# Weighing replacements in a minibinder against a plant glutaredoxin

The target is a glutaredoxin domain-containing protein from Magnoliopsida.

Target sequence: MDRVMKMASERGVVIFTLNSCCMCHTVTRLFTDLGVNALVHELDHDPKGKEMEKALLKLLGKGPPVPAVFIGGKLVGGTNKVMSLHLGGELVPMIRNAGALWL

Starting binder sequence: GPHVDIKEARKKRDRLYKRLKRILSPEKAEEVLKAMEEAIEIIKSGKVSEENFKKAALKLKSSMLRIYFPWFLHQLFGGGYISAEFQKEILELQ

Co-folded model of the target and the binder:
């Protein structure tokens, strides 16, 4: 838990991922196309990755532990939440308010 | 693969389309509707293949909307139709 929250605060947008996760690629690409320099943390390459997966699952409540997106150090959610916020016009203002998007 | 309720998938398509009309131009919303209907037909007909899903994704003219195609499939049918490798191929379509 502490490691997740520490890393989630290191940049305006932080995305926790696994290399095998197909929706992680979709979510990461969305932020890239929005012009956001997100911190993408691949749990596969973290010696505490399994511990962090358990923490993310607990934070998300249900569904897969990745992708998990933090904006301004606060958990936004996984794939469905992020894509819904973007389609509803709420994601870009959230990123801007965290200082992660110039526009 | 997972069982698909086509009637329920069409209800999900209609709800998503109604939401999309509020935020997309009519032309872009219609592109998404056509892509979703083609994906439903691929599943209904049993002709599930990467080639057929790529053809459906290419009905989305905007690269931004094509990023959504894997998510549209997930919304309509749940998981099980997209591998990580297929996802990368979709994102590279021109």
């Amino acid at each position: 838990m502490d490691r997740v929250m520490k890393m989630a605060s290191e940049r305006g947008v932080v995305i926790f991922t696994l290399n095998s996760c197909c929706m992680c690629h979709t979510v990461t690409r969305l932020f890239t196309d929005l012009g956001v320099n997100a911190l993408v943390h691949e749990l596969d390459h973290d010696p505490k990755g399994k511990e962090m997966e358990k923490a993310l699952l607990k934070l998300l409540g249900k569904g897969p532990p990745v992708p998990a997106v933090f904006i301004g150090g606060k958990l936004v959610g996984g794939t469905n939440k992020v894509m819904s916020l973007h389609l509803g016009g709420e994601l870009v203002p959230m990123i801007r308010n965290a200082g992660a998007l110039w526009l | 693969g997972p069982h698909v309720d086509i009637k329920e998938a069409r209800k999900k398509r209609d709800r998503l389309y109604k939401r999309l009309k509020r935020i997309l131009s009519p032309e872009k919303a219609e592109e998404v509707l056509k892509a979703m209907e083609e994906a439903i037909e691929i599943i209904k007909s049993g002709k599930v293949s990467e080639e057929n899903f790529k053809k459906a994704a290419l009905k989305l003219k905007s690269s931004m909307l094509r990023i959504y195609f894997p998510w549209f499939l997930h919304q309509l049918f749940g998981g099980g139709y997209i591998s990580a490798e297929f996802q990368k191929e979709i994102l590279e379509l021109q």

All structures and binding outcomes here are computed predictions, not measurements.

## Trial 1

The binder's I67, in helix 4, rests against target R29 and D33. By your estimate, does I to Y at position 67 strengthen, weaken or preserve binding?

Prediction: Strengthens it. The ring lies against target T26 and L30, probably covering more nonpolar surface in this setting. This variant becomes the working design.

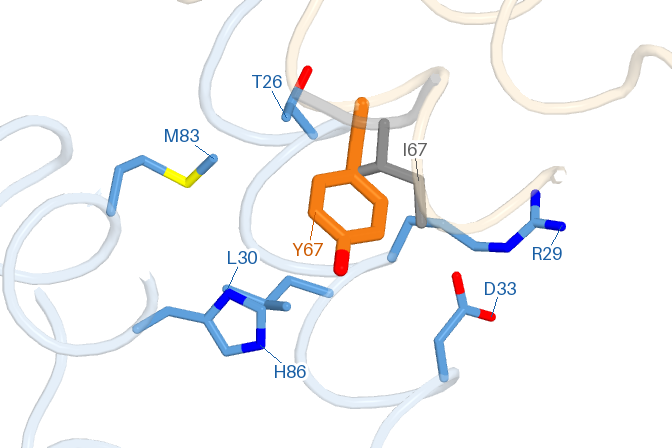
I to Y at position 67 (old side chain gray, new orange), with target T26, R29, L30, D33, M83 and H86 in blue. These views use one predicted model apiece and draw its polar contacts as dashes; the text counts only contacts that most of the models share.

## Trial 2

The binder's A84, in helix 5, touches S20 in a target loop. What is the binding outcome of A to T at position 84?

Prediction: No meaningful shift. Threonine hydrogen-bonds to the backbone of target S20 and meets H25, without evident benefit. Alanine stays.

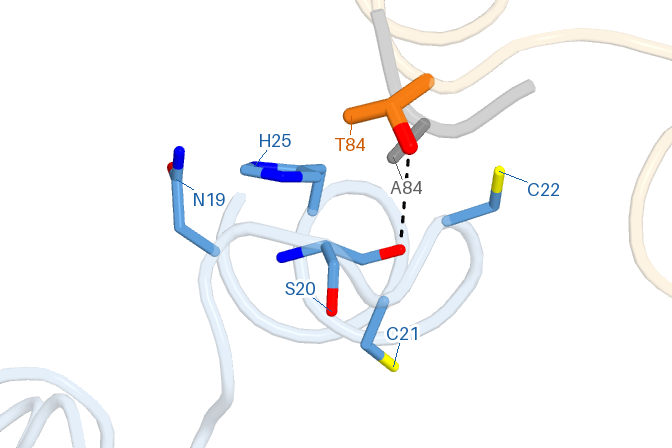
A to T at position 84, with target S20, C22 and H25.

## Trial 3

The binder's R19, in helix 1, grazes target S84, while its H74, in helix 4, has no lasting partner. With R to K at position 19 and H to N at position 74, does it bind less or more avidly?

Prediction: About equally avidly. Lysine makes no consistent contact and asparagine only brushes target M23, suggesting that both are peripheral. Neither is kept.

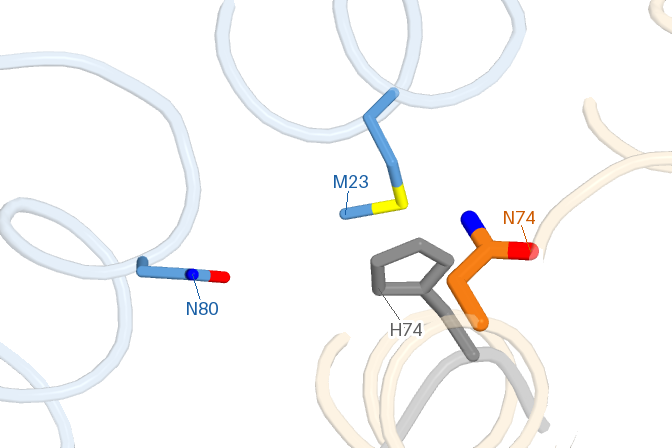
H to N at position 74, with target M23 and N80.

## Trial 4

The binder's Y67 covers target T26 and L30. Does Y to Q at position 67 give better predicted affinity than the working design has?

Prediction: No, poorer affinity. The binder shifts, glutamine merely skims target H86, and contacts from helices 1 and 5 are lost. A polar amide probably suits this patch poorly, and tyrosine stays.

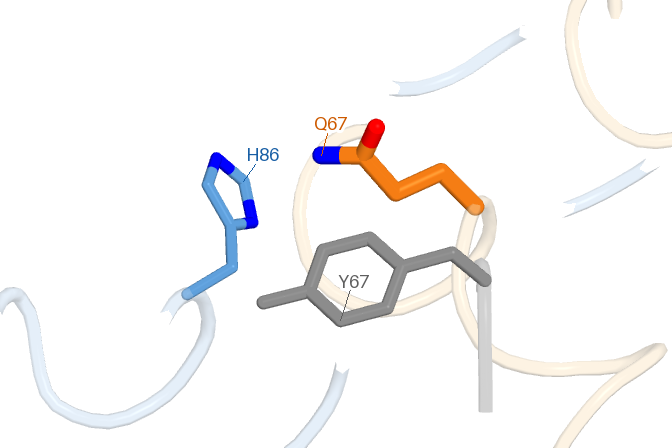
Y to Q at position 67, with target H86 and the old binder overlaid on the new pose.

## Trial 5

The binder's W71, in helix 4, lies against target M23, N80 and M83, hydrogen-bonding to N80. What verdict would you give W to S at position 71?

Prediction: Very unfavourable; binding falls sharply. No reliable bound arrangement emerges. Serine is presumably too small to cover the methionines as an aromatic ring does. Tryptophan stays.

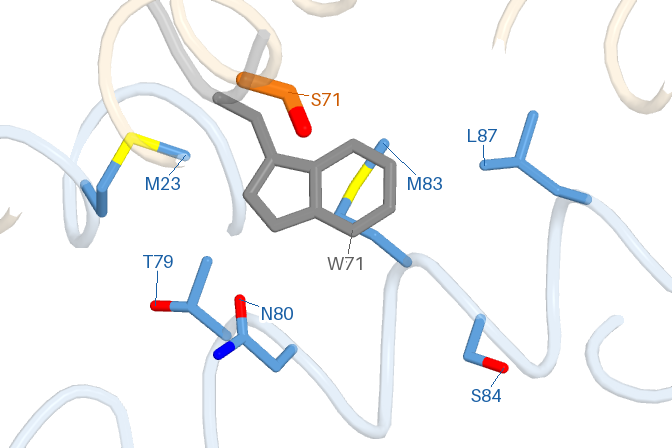
W to S at position 71, with target M23, N80, M83 and L87.

## Trial 6

Return to the binder's Y67, over target T26 and L30. Would you expect Y to H at position 67 to strengthen, weaken or preserve binding?

Prediction: Weakens it. Histidine hydrogen-bonds to target D33, but binder L20, A84 and L91 lose their contacts with target L87, S20 and H25, respectively. The polar bond apparently cannot repay the lost packing, and histidine is dropped.

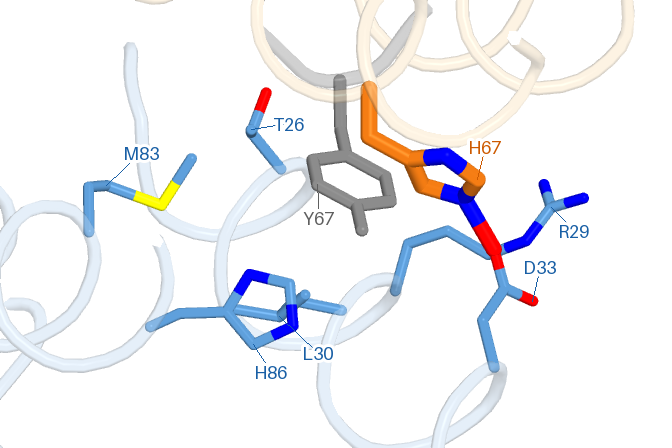
Y to H at position 67, with target T26, L30 and D33.

## Trial 7

The binder's Y68, in helix 4, touches target M83 and L87 and hydrogen-bonds to H86. What is the binding outcome of Y to F at position 68?

Prediction: A reduction. Phenylalanine touches all three but cannot form the hydrogen bond, and binder Y67 loses target T26. The hydroxyl may help seat the helix, and phenylalanine offers no extra surface in exchange. Tyrosine stays.

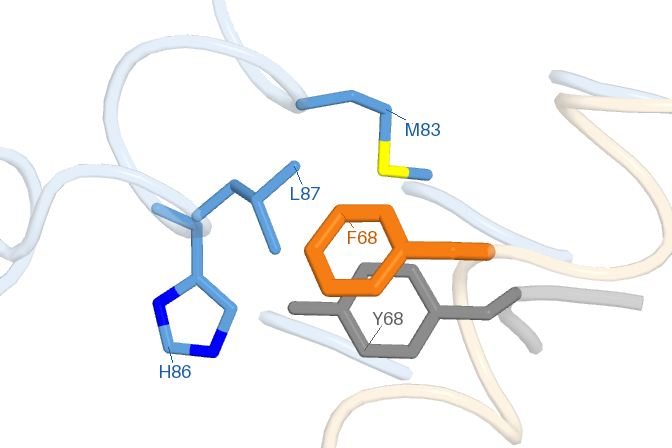
Y to F at position 68, with target M83, H86 and L87.

## Trial 8

The binder's Y67 still meets target T26 and L30. With Y to T at position 67, does the variant bind less or more avidly than the working design?

Prediction: Far less avidly. The binder cannot be placed with confidence. Threonine is probably too short and polar to cover target L30, and it is not kept.

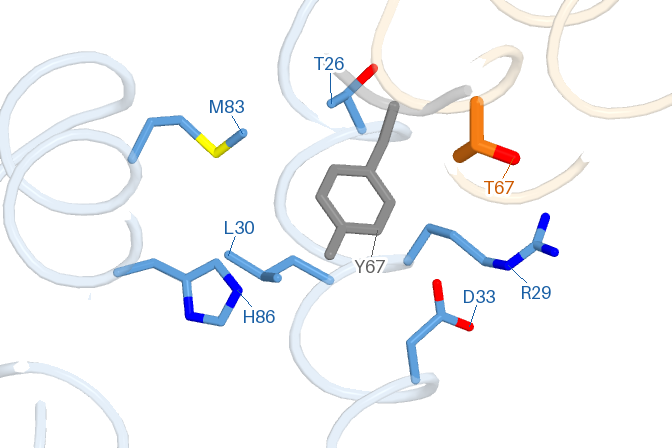
Y to T at position 67, with target T26, R29 and L30.

## Trial 9

Between them, the binder's Y67 and W71 contact target M23, T26, L30, N80 and M83. Do Y to M at position 67 and W to D at position 71 together give better predicted affinity?

Prediction: No, much poorer affinity. No dependable complex emerges, and both are dropped. Given the serine result, losing the ring at position 71 could suffice, but methionine's share is unknown.

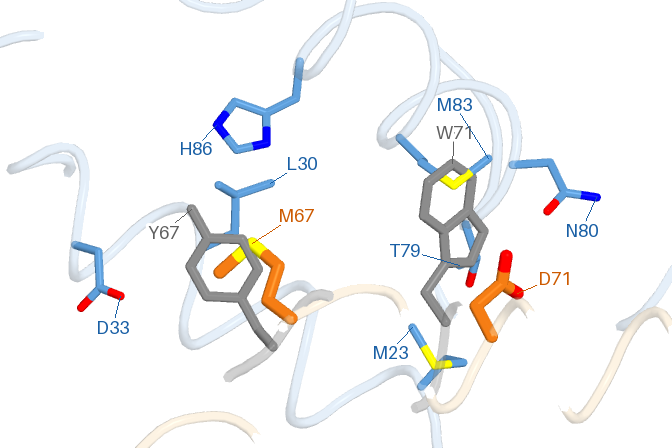
Y to M at position 67 and W to D at position 71, with target M23, L30, N80 and M83.

## Trial 10

In helix 4, the binder's P70 grazes target M23 and T26, and its Q75 grazes target N80. What is your verdict on P to L at position 70 with Q to L at position 75?

Prediction: Favourable; binding goes up. The leucines make the same faint contacts, while binder Y67 gains a hydrogen bond to the backbone of target R29 and binder R19 settles against target S84. Removing proline may steady the helix, though neither replacement is tested alone. Both enter the working design.

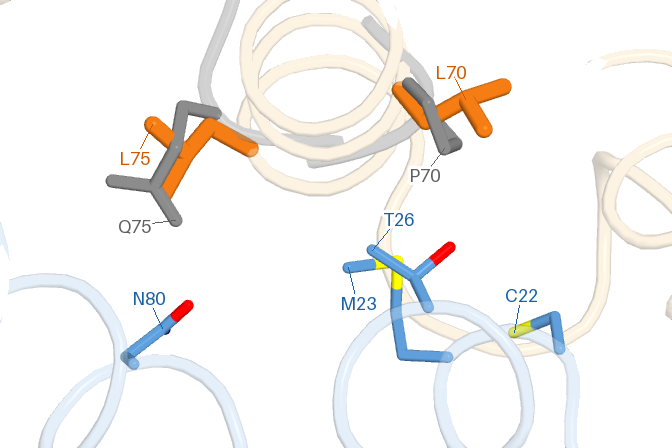
P to L at position 70 and Q to L at position 75, with target C22, M23, T26 and N80.

## Trial 11

The binder's W71 meets target M23, N80, M83 and L87. Its Q87, in helix 5, touches target C22 and M23 and hydrogen-bonds to T26. Do W to N at position 71 and Q to M at position 87 strengthen, weaken or preserve binding?

Prediction: They weaken it greatly, by this estimate. The binder's placement becomes uncertain, and neither is kept. The missing ring is again the likely cause, although methionine could contribute.

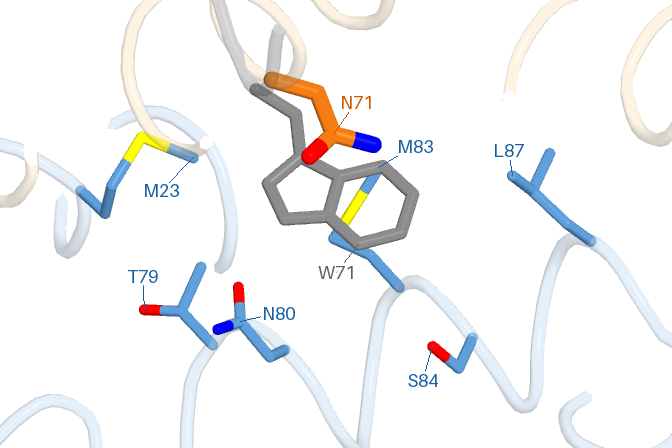
W to N at position 71, overlaid on the earlier design's pose, with target M23, N80, M83 and L87.

## Trial 12

The binder's L70 only brushes target M23 and T26. What is the binding outcome of L to K at position 70?

Prediction: A large reduction. Lysine skims target C22, M23 and T26, and binder Q87 loses target M23. These small changes hardly explain the drop; perhaps a charge is costly in this partly enclosed spot. Leucine stays.

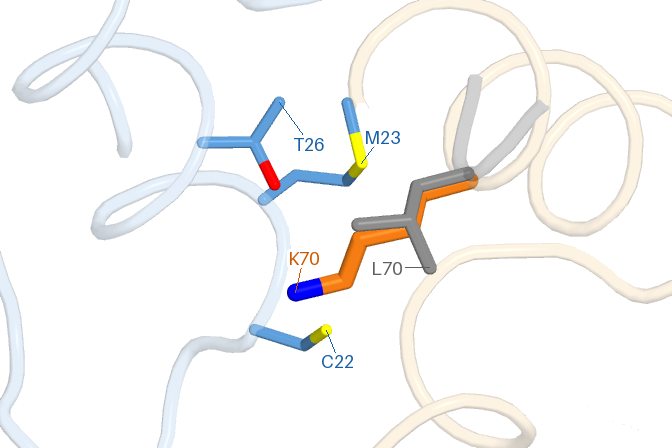
L to K at position 70, with target C22, M23 and T26.

## Trial 13

The binder's A84 now sits against target S20 and C22. With A to L at position 84, does it bind less or more avidly?

Prediction: Far less avidly. Leucine trades those loop contacts for target H25. Since threonine is tolerated in trial 2, the space beside the loop probably admits only small side chains. Alanine stays.

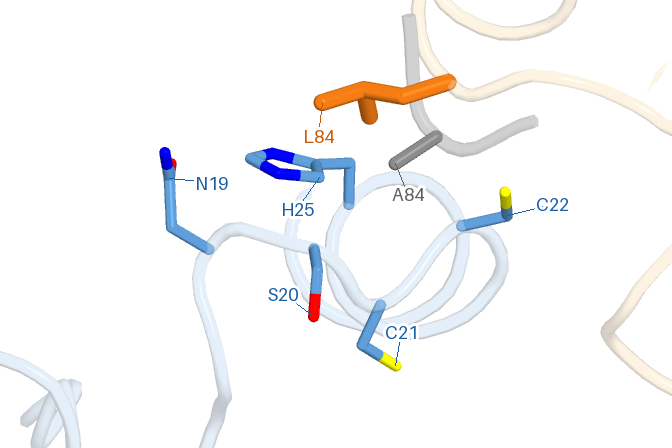
A to L at position 84, with target S20, C22 and H25.

## Trial 14

The binder's Y67 now touches target T26, R29, L30 and D33, hydrogen-bonding to D33 and the R29 backbone. Does Y to I at position 67 give better predicted affinity?

Prediction: Yes, far better affinity. Isoleucine nestles among target T26, R29, L30 and M83. Binder S63 gains a hydrogen bond to target D33, and binder M64 reaches target L30 and D33.

This reverses the preference in trial 1. With leucines at positions 70 and 75, helix 4 may sit differently, so that a compact nonpolar residue lets its neighbours approach. Isoleucine joins the working design.

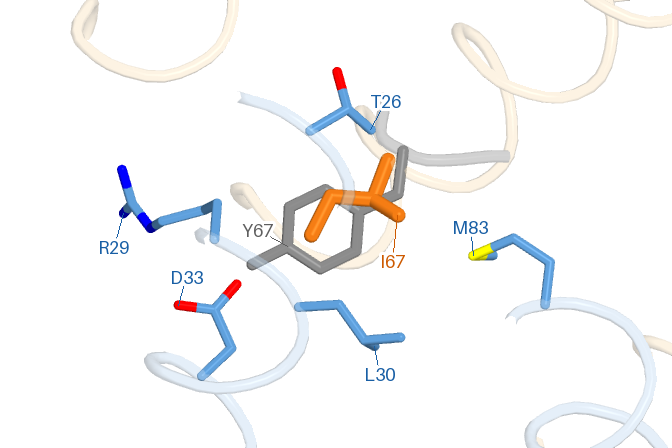
Y to I at position 67, with target T26, R29, L30, D33 and M83.

## Trial 15

In helix 1, the binder's R19 hydrogen-bonds to target S84 and touches L87, while its R22 has no regular partner. What verdict would you give R to Q at position 19 with R to F at position 22?

Prediction: Neutral; binding is flat. Glutamine retains target L87 and phenylalanine engages nothing steadily, so the hydrogen bond seems dispensable. Neither is kept.

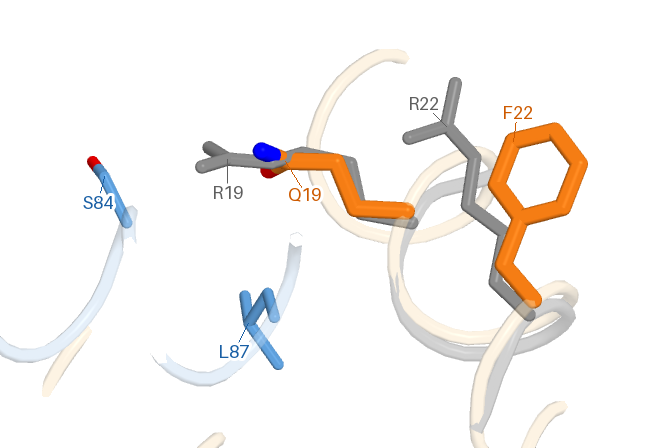
R to Q at position 19 and R to F at position 22, with target S84 and L87.

## Trial 16

The binder's Y68 touches target M83 and L87 and hydrogen-bonds to H86; its Q87 hydrogen-bonds to target T26. Do Y to W at position 68 and Q to I at position 87 strengthen, weaken or preserve binding?

Prediction: They preserve it, by this estimate. Both hydrogen bonds go, but tryptophan keeps tyrosine's partners and isoleucine meets target C22, H25 and T26. Added nonpolar contact may compensate, though the two effects cannot be separated. The working design is unchanged.

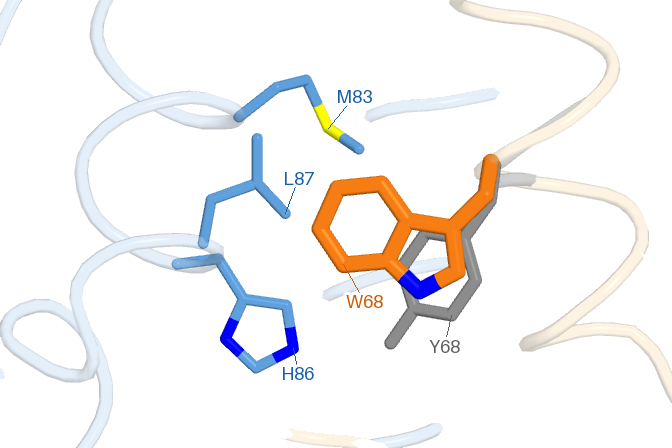
Y to W at position 68, with target M83, H86 and L87.

## Trial 17

The binder's R19 still contacts target S84 and L87. What is the binding outcome of R to P at position 19?

Prediction: No meaningful shift. Proline keeps only target L87. Tolerance of a residue that often disturbs helices suggests that little depends on this position. Arginine stays.

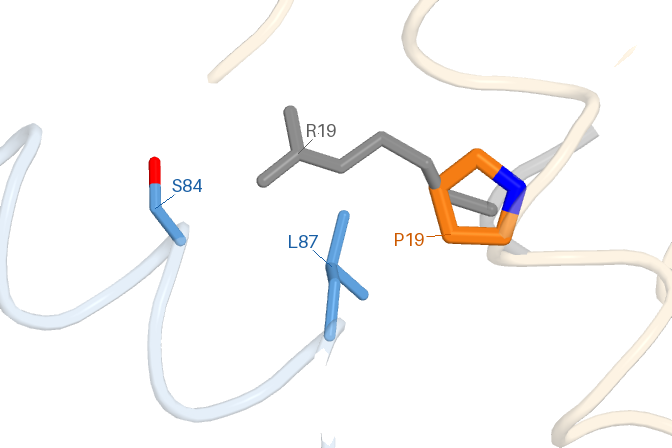
R to P at position 19, with target S84 and L87.

## Trial 18

The binder's W71 spans target M23, M83 and L87 and hydrogen-bonds to N80. With W to Y at position 71, does it bind less or more avidly?

Prediction: About equally avidly. Tyrosine covers target T79, M83 and L87, while binder H74 takes up hydrogen bonding to target N80. Another large aromatic apparently serves, but tryptophan stays.

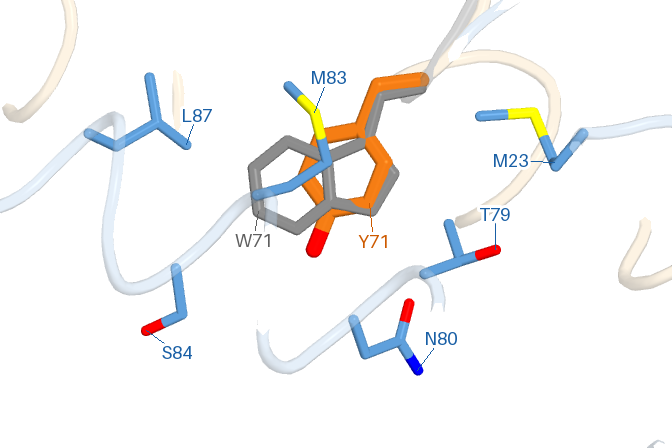
W to Y at position 71, with target M23, T79, N80, M83 and L87.

## Trial 19

The binder's G80, in a loop, lightly contacts target C22. Does G to N at position 80 give better predicted affinity?

Prediction: No, about equal affinity. Asparagine rests more fully against target C22, but this contact is perhaps too peripheral to matter. Glycine stays.

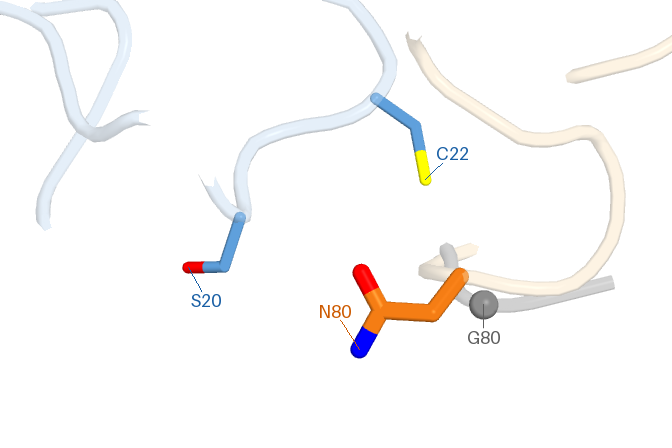
G to N at binder position 80, with target S20 and C22.

## What this target wants from a binder

The best design comes from trial 14 and is predicted to bind far better than the start. It differs only by P to L at position 70 and Q to L at position 75.

Final sequence: GPHVDIKEARKKRDRLYKRLKRILSPEKAEEVLKAMEEAIEIIKSGKVSEENFKKAALKLKSSMLRIYFLWFLHLLFGGGYISAEFQKEILELQ

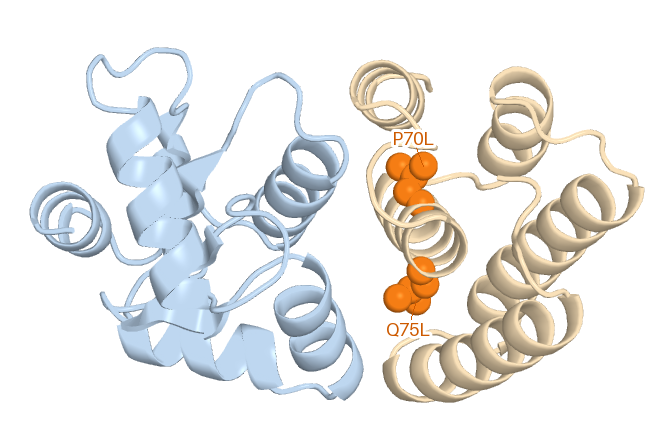
The final complex, with the target pale blue, the binder pale orange and side chains that differ from the start as orange spheres.

The predictions favour an interface carried by binder helix 4. Position 71 needs a large aromatic, tryptophan or tyrosine, over target M83 and L87. At position 68, tyrosine bonded to target H86 is preferred to phenylalanine. Position 67 needs substantial nonpolar surface against target T26 and L30, with isoleucine beating tyrosine once both leucines are present. In helix 5, position 84 does best small, while Q87, K88 and L91 lie along target H25, T26 and R29. Binder positions 19, 22, 74 and 80 tolerate the replacements tried.

The predictions argue against small polar residues at position 71, glutamine, histidine or threonine at 67, lysine at 70 and leucine at 84. They also suggest that an added hydrogen bond need not help, and that a position deserves another look once its neighbours change.